The target is a VRR-NUC domain-containing protein from Microbacteriaceae, and the sequence used here may represent a single domain of it. The site spans helical, strand and loop segments, and the binder is an antibody Fv.

Target sequence: MSMGKPENYVESYLYSRVRASGGLCLKFMSSISGVPDRIVILAGRTVFVETKALGKKPRKLQLVRFNEMRVAGADVRVIDSRELVEELISELLASSSGSSTLRAVA

Starting heavy and light chains: VH: QVQLQESGAGLVKPSETLSLTCGVAGGSIRRGYSSWIRQPPGKGLEWIGEIHASGITNYNPSLKSRVTISVDTSKSQFSLKLSSVTAADTAVYYCARSDFWTPGFGTFPYWGQGTLVTVSS VL: DIQMTQSPSILSASVGDRVTITCRASQSIDIVLAWYQQKPGKAPTLVIYDGTNLQSGVPSRFSGTESGTEFTLTISSLQPDDFATYYCQQYDDDPITFGQGTKLEIK

Predicted complex (target, then binder):
Amino acid sequence: MSMGKPENYVESYLYSRVRASGGLCLKFMSSISGVPDRIVILAGRTVFVETKALGKKPRKLQLVRFNEMRVAGADVRVIDSRELVEELISELLASSSGSSTLRAVA
Amino acid sequence: QVQLQESGAGLVKPSETLSLTCGVAGGSIRRGYSSWIRQPPGKGLEWIGEIHASGITNYNPSLKSRVTISVDTSKSQFSLKLSSVTAADTAVYYCARSDFWTPGFGTFPYWGQGTLVTVSS
Amino acid sequence: DIQMTQSPSILSASVGDRVTITCRASQSIDIVLAWYQQKPGKAPTLVIYDGTNLQSGVPSRFSGTESGTEFTLTISSLQPDDFATYYCQQYDDDPITFGQGTKLEIK
Repeated sequence: MSMGKPENYVESYLYSRVRASGGLCLKFMSSISGVPDRIVILAGRTVFVETKALGKKPRKLQLVRFNEMRVAGADVRVIDSRELVEELISELLASSSGSSTLRAVA
Repeated sequence: QVQLQESGAGLVKPSETLSLTCGVAGGSIRRGYSSWIRQPPGKGLEWIGEIHASGITNYNPSLKSRVTISVDTSKSQFSLKLSSVTAADTAVYYCARSDFWTPGFGTFPYWGQGTLVTVSS
Repeated sequence: DIQMTQSPSILSASVGDRVTITCRASQSIDIVLAWYQQKPGKAPTLVIYDGTNLQSGVPSRFSGTESGTEFTLTISSLQPDDFATYYCQQYDDDPITFGQGTKLEIK
């Protein structure tokens, strides 16, 4: 019996909450090690998300990879709790209120 | 505009416990690790330890027997207690944060202003 | 513990000079090294992370290099605002450790 909160505890919550908010939470797969677990598309934003068990730090290879992605222009976040999932969703929904009108397709 | 602010007594008697609190504003205490770092006057920096919002701690082995770091997420605060102080513990004490959502996790992009704590016989 | 040894301890220089500060790790730390600037009475400020990357807002005259266990901070054309004490920090392994510092003084 596990006494801790495993990584899938956070990942499944992220998936459910993103979907409930009208977004997509896609599995990101790569042959290259160290990439984030998920691509979150919500409210016109795209964010790569690495989920971790509570208090678990990303490995050094992951941190280097995430920074490479950020330099290339990606938004990369590490989330190790359900509370941080709520913070992310709140940020994404709040930031879209002023910008989504410019995305109308002719 | 994450802002950190240390508070606590600036004078502590030898053998007593040094106690400081750091308030975190403009950011989330849950987005990484919160640290205490000290600097004796005219000397270099020493990492004391860190805490995660869950309560998980890592302490510098040189101080581990005397250090307790705690967190109160509802108040967005974390604290330091250093027991059995001597004159060697006189230093400027900083709170600092390492953030999961910014590059260079493990570095300290956010620091408090620092507070001098003097251990006086 | 990973020890970080900085050199020189004190560096005297003039505005416009190119200066280089060195930090040596007691073992390989990959690229996981940062540089900080500290002015008297102030907290340190992050200058370089991951060996070579400039922190946001840091002037391009600052640069970092790595070669095995040896890391450098270079200021290509020294400005009055750059006179300060500089510290390196490794974050490869616990405990986090800092170099002893290099004081950069006006000549």

Residues are numbered sequentially along each chain, not by an antibody convention. All structures and outcomes here come from computational prediction rather than experiment. Each variant is made from, and compared with, the best design so far, called the reference.

The heavy Y33L substitution, in CDR-H1, is predicted to underperform the reference by a wide margin. The tyrosine hydrogen-bonds to the backbone of target G55 and rests against target K57. Leucine offers neither a hydroxyl nor a flat ring, which may explain the loss, but the variant cannot be placed reliably on the target.

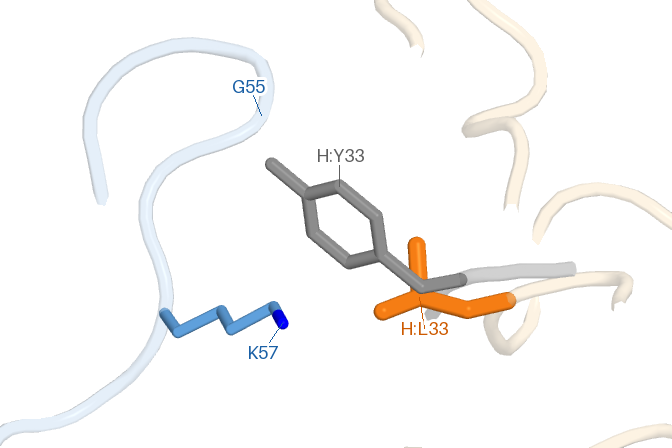
Heavy Y33L beside target G55 and K57, with the old side chain in gray, the new one in orange and the target residues in blue. Dashes in these pictures mark polar contacts in a single prediction; only those that persist from model to model count as bonds in the text.

The heavy F105R variant, in CDR-H3, is expected to bind far more weakly than the reference. Phenylalanine lies against target K57 and L63, whereas the arginine variant has no dependable binding geometry. A positive charge plausibly suits neither the neighbouring lysine nor the nonpolar leucine.

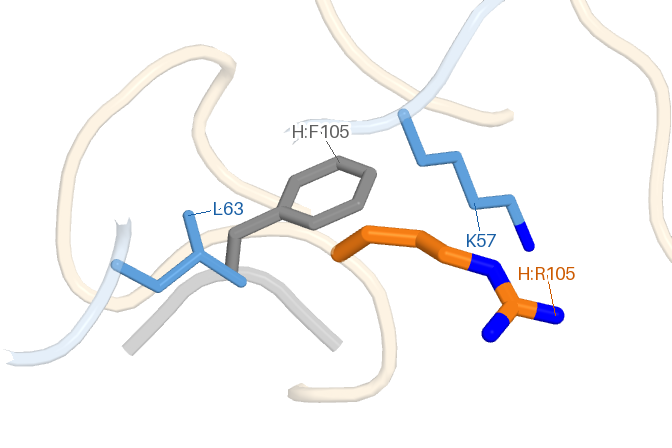
Heavy F105R, overlaid on the earlier design's pose, with target K57 and L63.

With light D50S, in CDR-L2, predicted binding improves, and this variant becomes the reference. Aspartate only grazes target N67, while serine packs against it and forms a hydrogen bond, suggesting that a small neutral hydroxyl fits this amide better. Elsewhere, hydrogen bonds appear between light N53 and target N67 and between the heavy T102 backbone and target R70, and light D30 meets target K60. Light Y49 and the light D92 backbone lose their bonds to target N67 and K60, respectively, and heavy F100 leaves target P58.

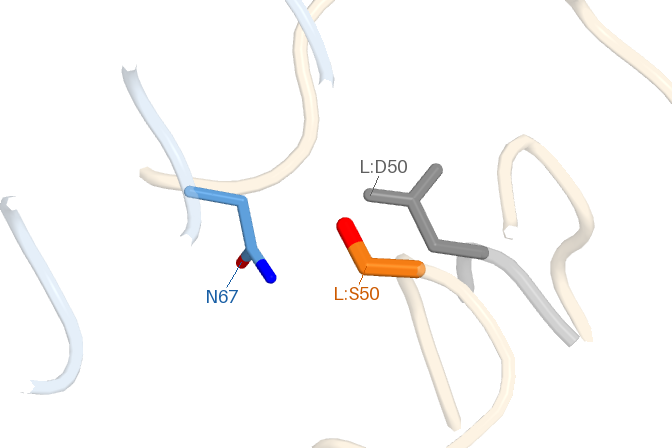
Light D50S with target N67.

Heavy R30N, in CDR-H1, is predicted to roughly match the reference and is not retained. Arginine packs against target E83 and L84. Asparagine keeps the latter contact and trades the former for a hydrogen bond to target E87, while heavy W101 also reaches target L84. These changes appear to cancel.

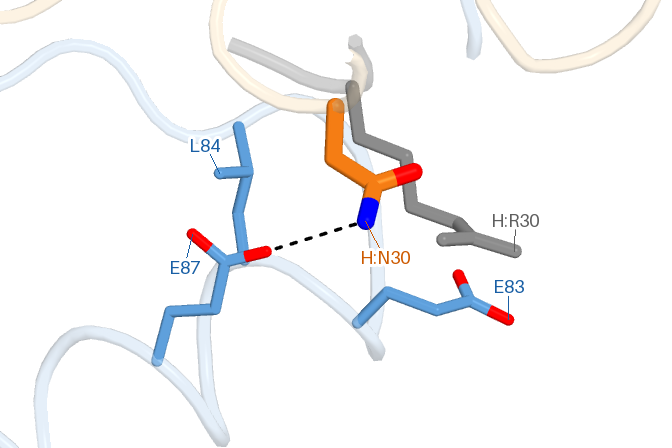
Heavy R30N with target E83, L84 and E87.

The heavy W101F variant, in CDR-H3, is expected to show much weaker binding than the reference. Tryptophan sits among target R77, I79, E87 and L88 and hydrogen-bonds to the backbone of target V78. The variant's placement is uncertain, but phenylalanine is smaller and lacks the indole NH, so aromatic character alone seems insufficient.

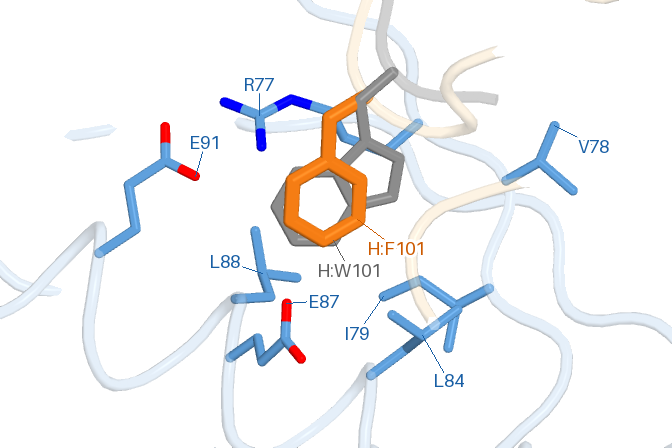
Heavy W101F with target R77, V78, I79, E87 and L88.

With heavy H52F, in CDR-H2, predicted binding weakens sharply. Histidine packs against target L54, G55 and D80 and hydrogen-bonds to that aspartate, whereas phenylalanine touches target G55 and K57. Heavy I56 gains contact with target L54 and G55, but heavy Y33 loses its bond to target G55, heavy P103 leaves target R70 and light D30 leaves target K60. A ring unable to bond to the carboxylate probably unsettles the wider interface.

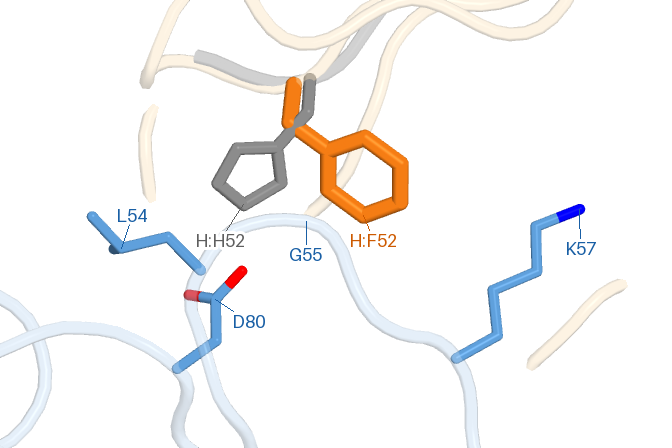
Heavy H52F with target L54, G55, K57 and D80.

Heavy R31H, in CDR-H1, is predicted to fall far below the reference. Both residues contact target L84, but the salt bridge to target E87 becomes a hydrogen bond, and heavy W101 gains contact with target L84. These modest changes do not readily explain so large a decline.

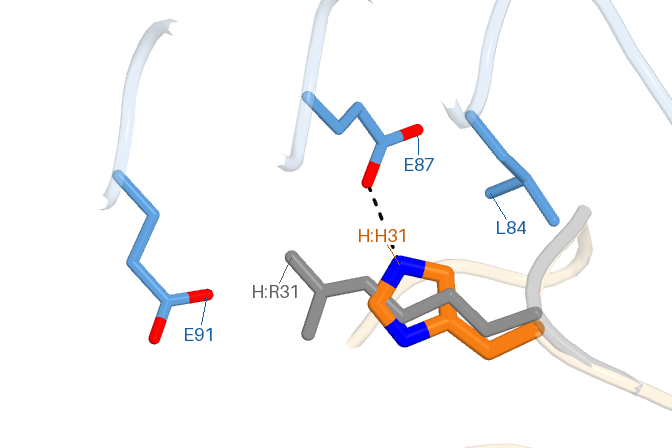
Heavy R31H with target L84, E87 and E91.

The heavy S28Y variant, in CDR-H1, is expected to bind about as well as the reference, which stays unchanged. Serine's hydrogen bond to target E87 gives way to tyrosine packing against the same residue, and the heavy T102 backbone loses its bond to target R70. The new packing may compensate for the polar contacts.

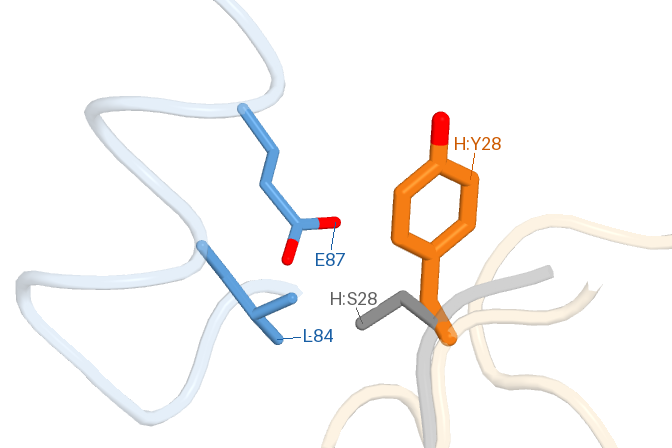
Heavy S28Y with target L84 and E87.

With heavy H52R, modelled binding weakens greatly. Arginine forms a salt bridge with target D80 but gives up histidine's packing against target L54, G55 and D80, and heavy R31 loses its salt bridge to target E87. Taken with the phenylalanine result, this suggests that the position needs compact shape and polarity together.

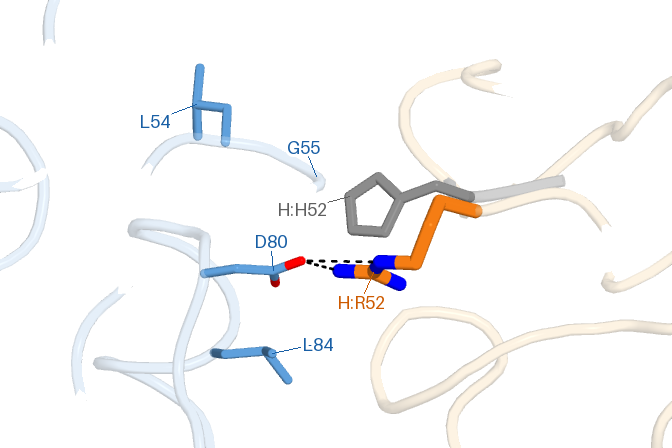
Heavy H52R with target L54, G55, D80 and L84.

Heavy R31N is predicted to outperform the reference and is carried forward alongside light D50S. Asparagine stays against target L84, although both the salt bridge to target E87 and the heavy T102 backbone bond to target R70 disappear. The salt bridge therefore seems dispensable. No new contact explains the gain, though a small polar residue may be easier to accommodate than arginine or histidine.

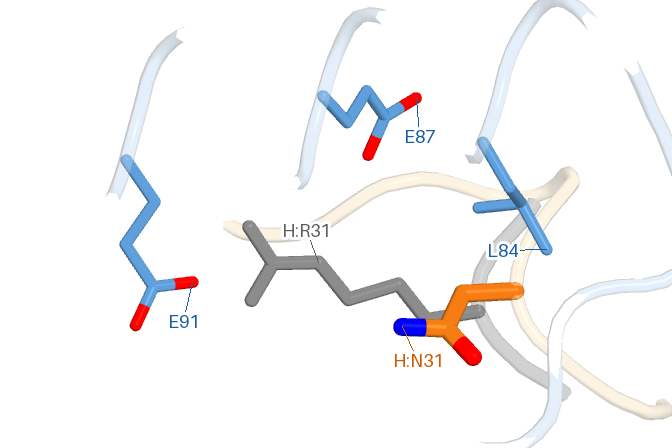
Heavy R31N with target L84, E87 and E91.

The heavy N31V variant is expected to bind far more weakly than this new reference. Valine contacts target L84 just as asparagine does, so the contacts leave the difference unexplained. Its branching near the backbone, or its lack of a polar group, may disfavour the loop's conformation.

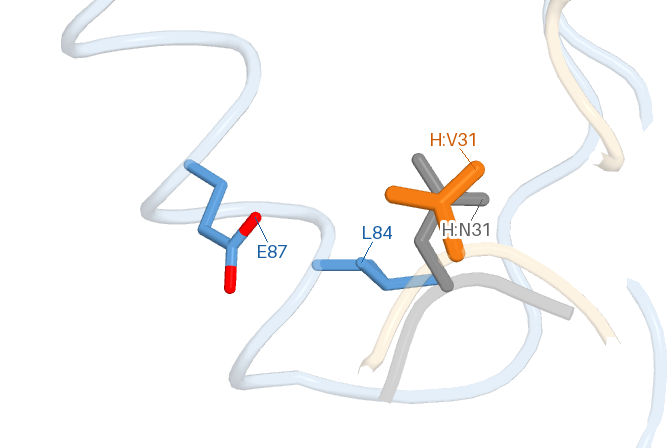
Heavy N31V with target L84 and E87.

With heavy W101L, predicted binding drops steeply, and no trustworthy arrangement of the complex emerges. Leucine's side chain cannot hydrogen-bond to the backbone of target V78 and is probably too small to span target R77, I79, E87 and L88. As with phenylalanine, hydrophobicity does not appear to replace the indole.

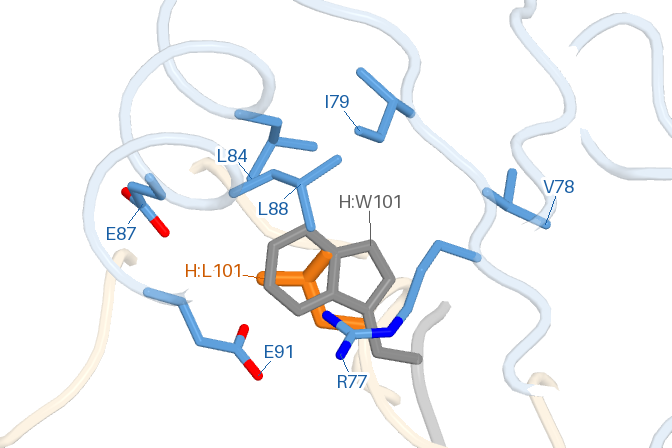
Heavy W101L with target R77, V78, I79, E87 and L88.

Heavy Y33L, now in the presence of light D50S and heavy R31N, is again predicted to underperform the reference severely. Tyrosine still engages target K57 and the backbone of target G55, and the leucine variant again lacks a reliable placement. The retained substitutions do not seem to lessen the dependence on this residue.

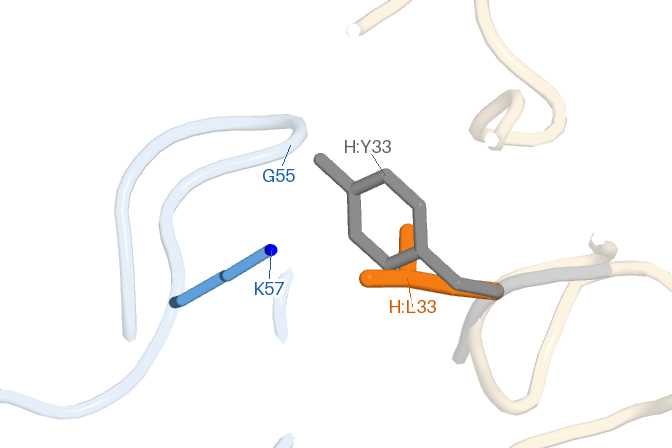
Heavy Y33L with target G55 and K57.

The heavy N31I variant is expected to show much weaker binding than the reference. Asparagine packs against target L84, whereas isoleucine only skims target L84 and E87. Together with valine, this suggests that β-branched nonpolar residues fit poorly here, even beside a leucine on the target.

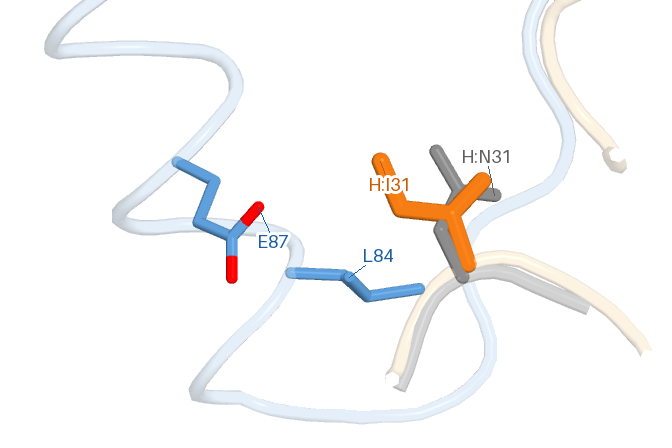
Heavy N31I with target L84 and E87.

With light N53Y, in CDR-L2, predicted binding improves, and the substitution is kept. In the reference, asparagine now makes only marginal contact with target N67 and V71. Tyrosine settles against target V71, probably because its longer, broader side chain covers nonpolar surface that asparagine scarcely reaches.

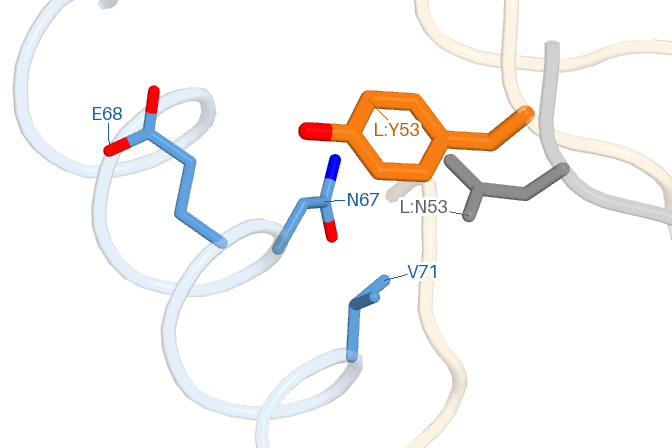
Light N53Y with target N67, E68 and V71.

The best design overall is heavy R31N + light D50S + light N53Y. Its interface is modelled with confidence, and it is predicted to bind far better than the starting design.

Final heavy and light chains: VH: QVQLQESGAGLVKPSETLSLTCGVAGGSIRNGYSSWIRQPPGKGLEWIGEIHASGITNYNPSLKSRVTISVDTSKSQFSLKLSSVTAADTAVYYCARSDFWTPGFGTFPYWGQGTLVTVSS VL: DIQMTQSPSILSASVGDRVTITCRASQSIDIVLAWYQQKPGKAPTLVIYSGTYLQSGVPSRFSGTESGTEFTLTISSLQPDDFATYYCQQYDDDPITFGQGTKLEIK

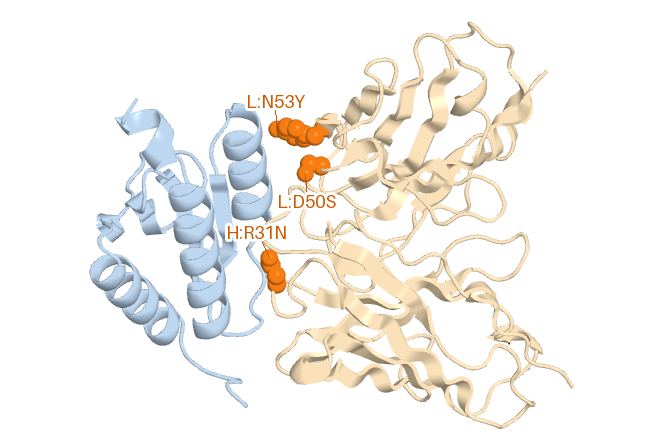
The final complex, with the target in pale blue, the binder in pale orange and the side chains that differ from the start as orange spheres.

Against this target, the predictions favour an interface built on heavy-chain rings. Heavy W101 and Y33 combine broad packing with hydrogen bonds to the target backbone at V78 and G55, respectively. Heavy H52 supplies a compact polar ring between target L54 and D80, and heavy F105 a nonpolar face for target K57, P58 and L63. Heavy F100 adds packing, and heavy E50 and light D92 form salt bridges with target K57 and K60, although no variant tests these positions.

Around this core, the predictions favour asparagine at heavy 31 beside target L84, a small hydroxyl at light 50 for target N67, and tyrosine at light 53 over target V71. Heavy 28 and 30 tolerate the substitutions tried. The predictions argue against shrinking heavy Y33 or W101, placing arginine at heavy 105, replacing heavy H52 with phenylalanine or arginine, and putting histidine, valine or isoleucine at heavy 31.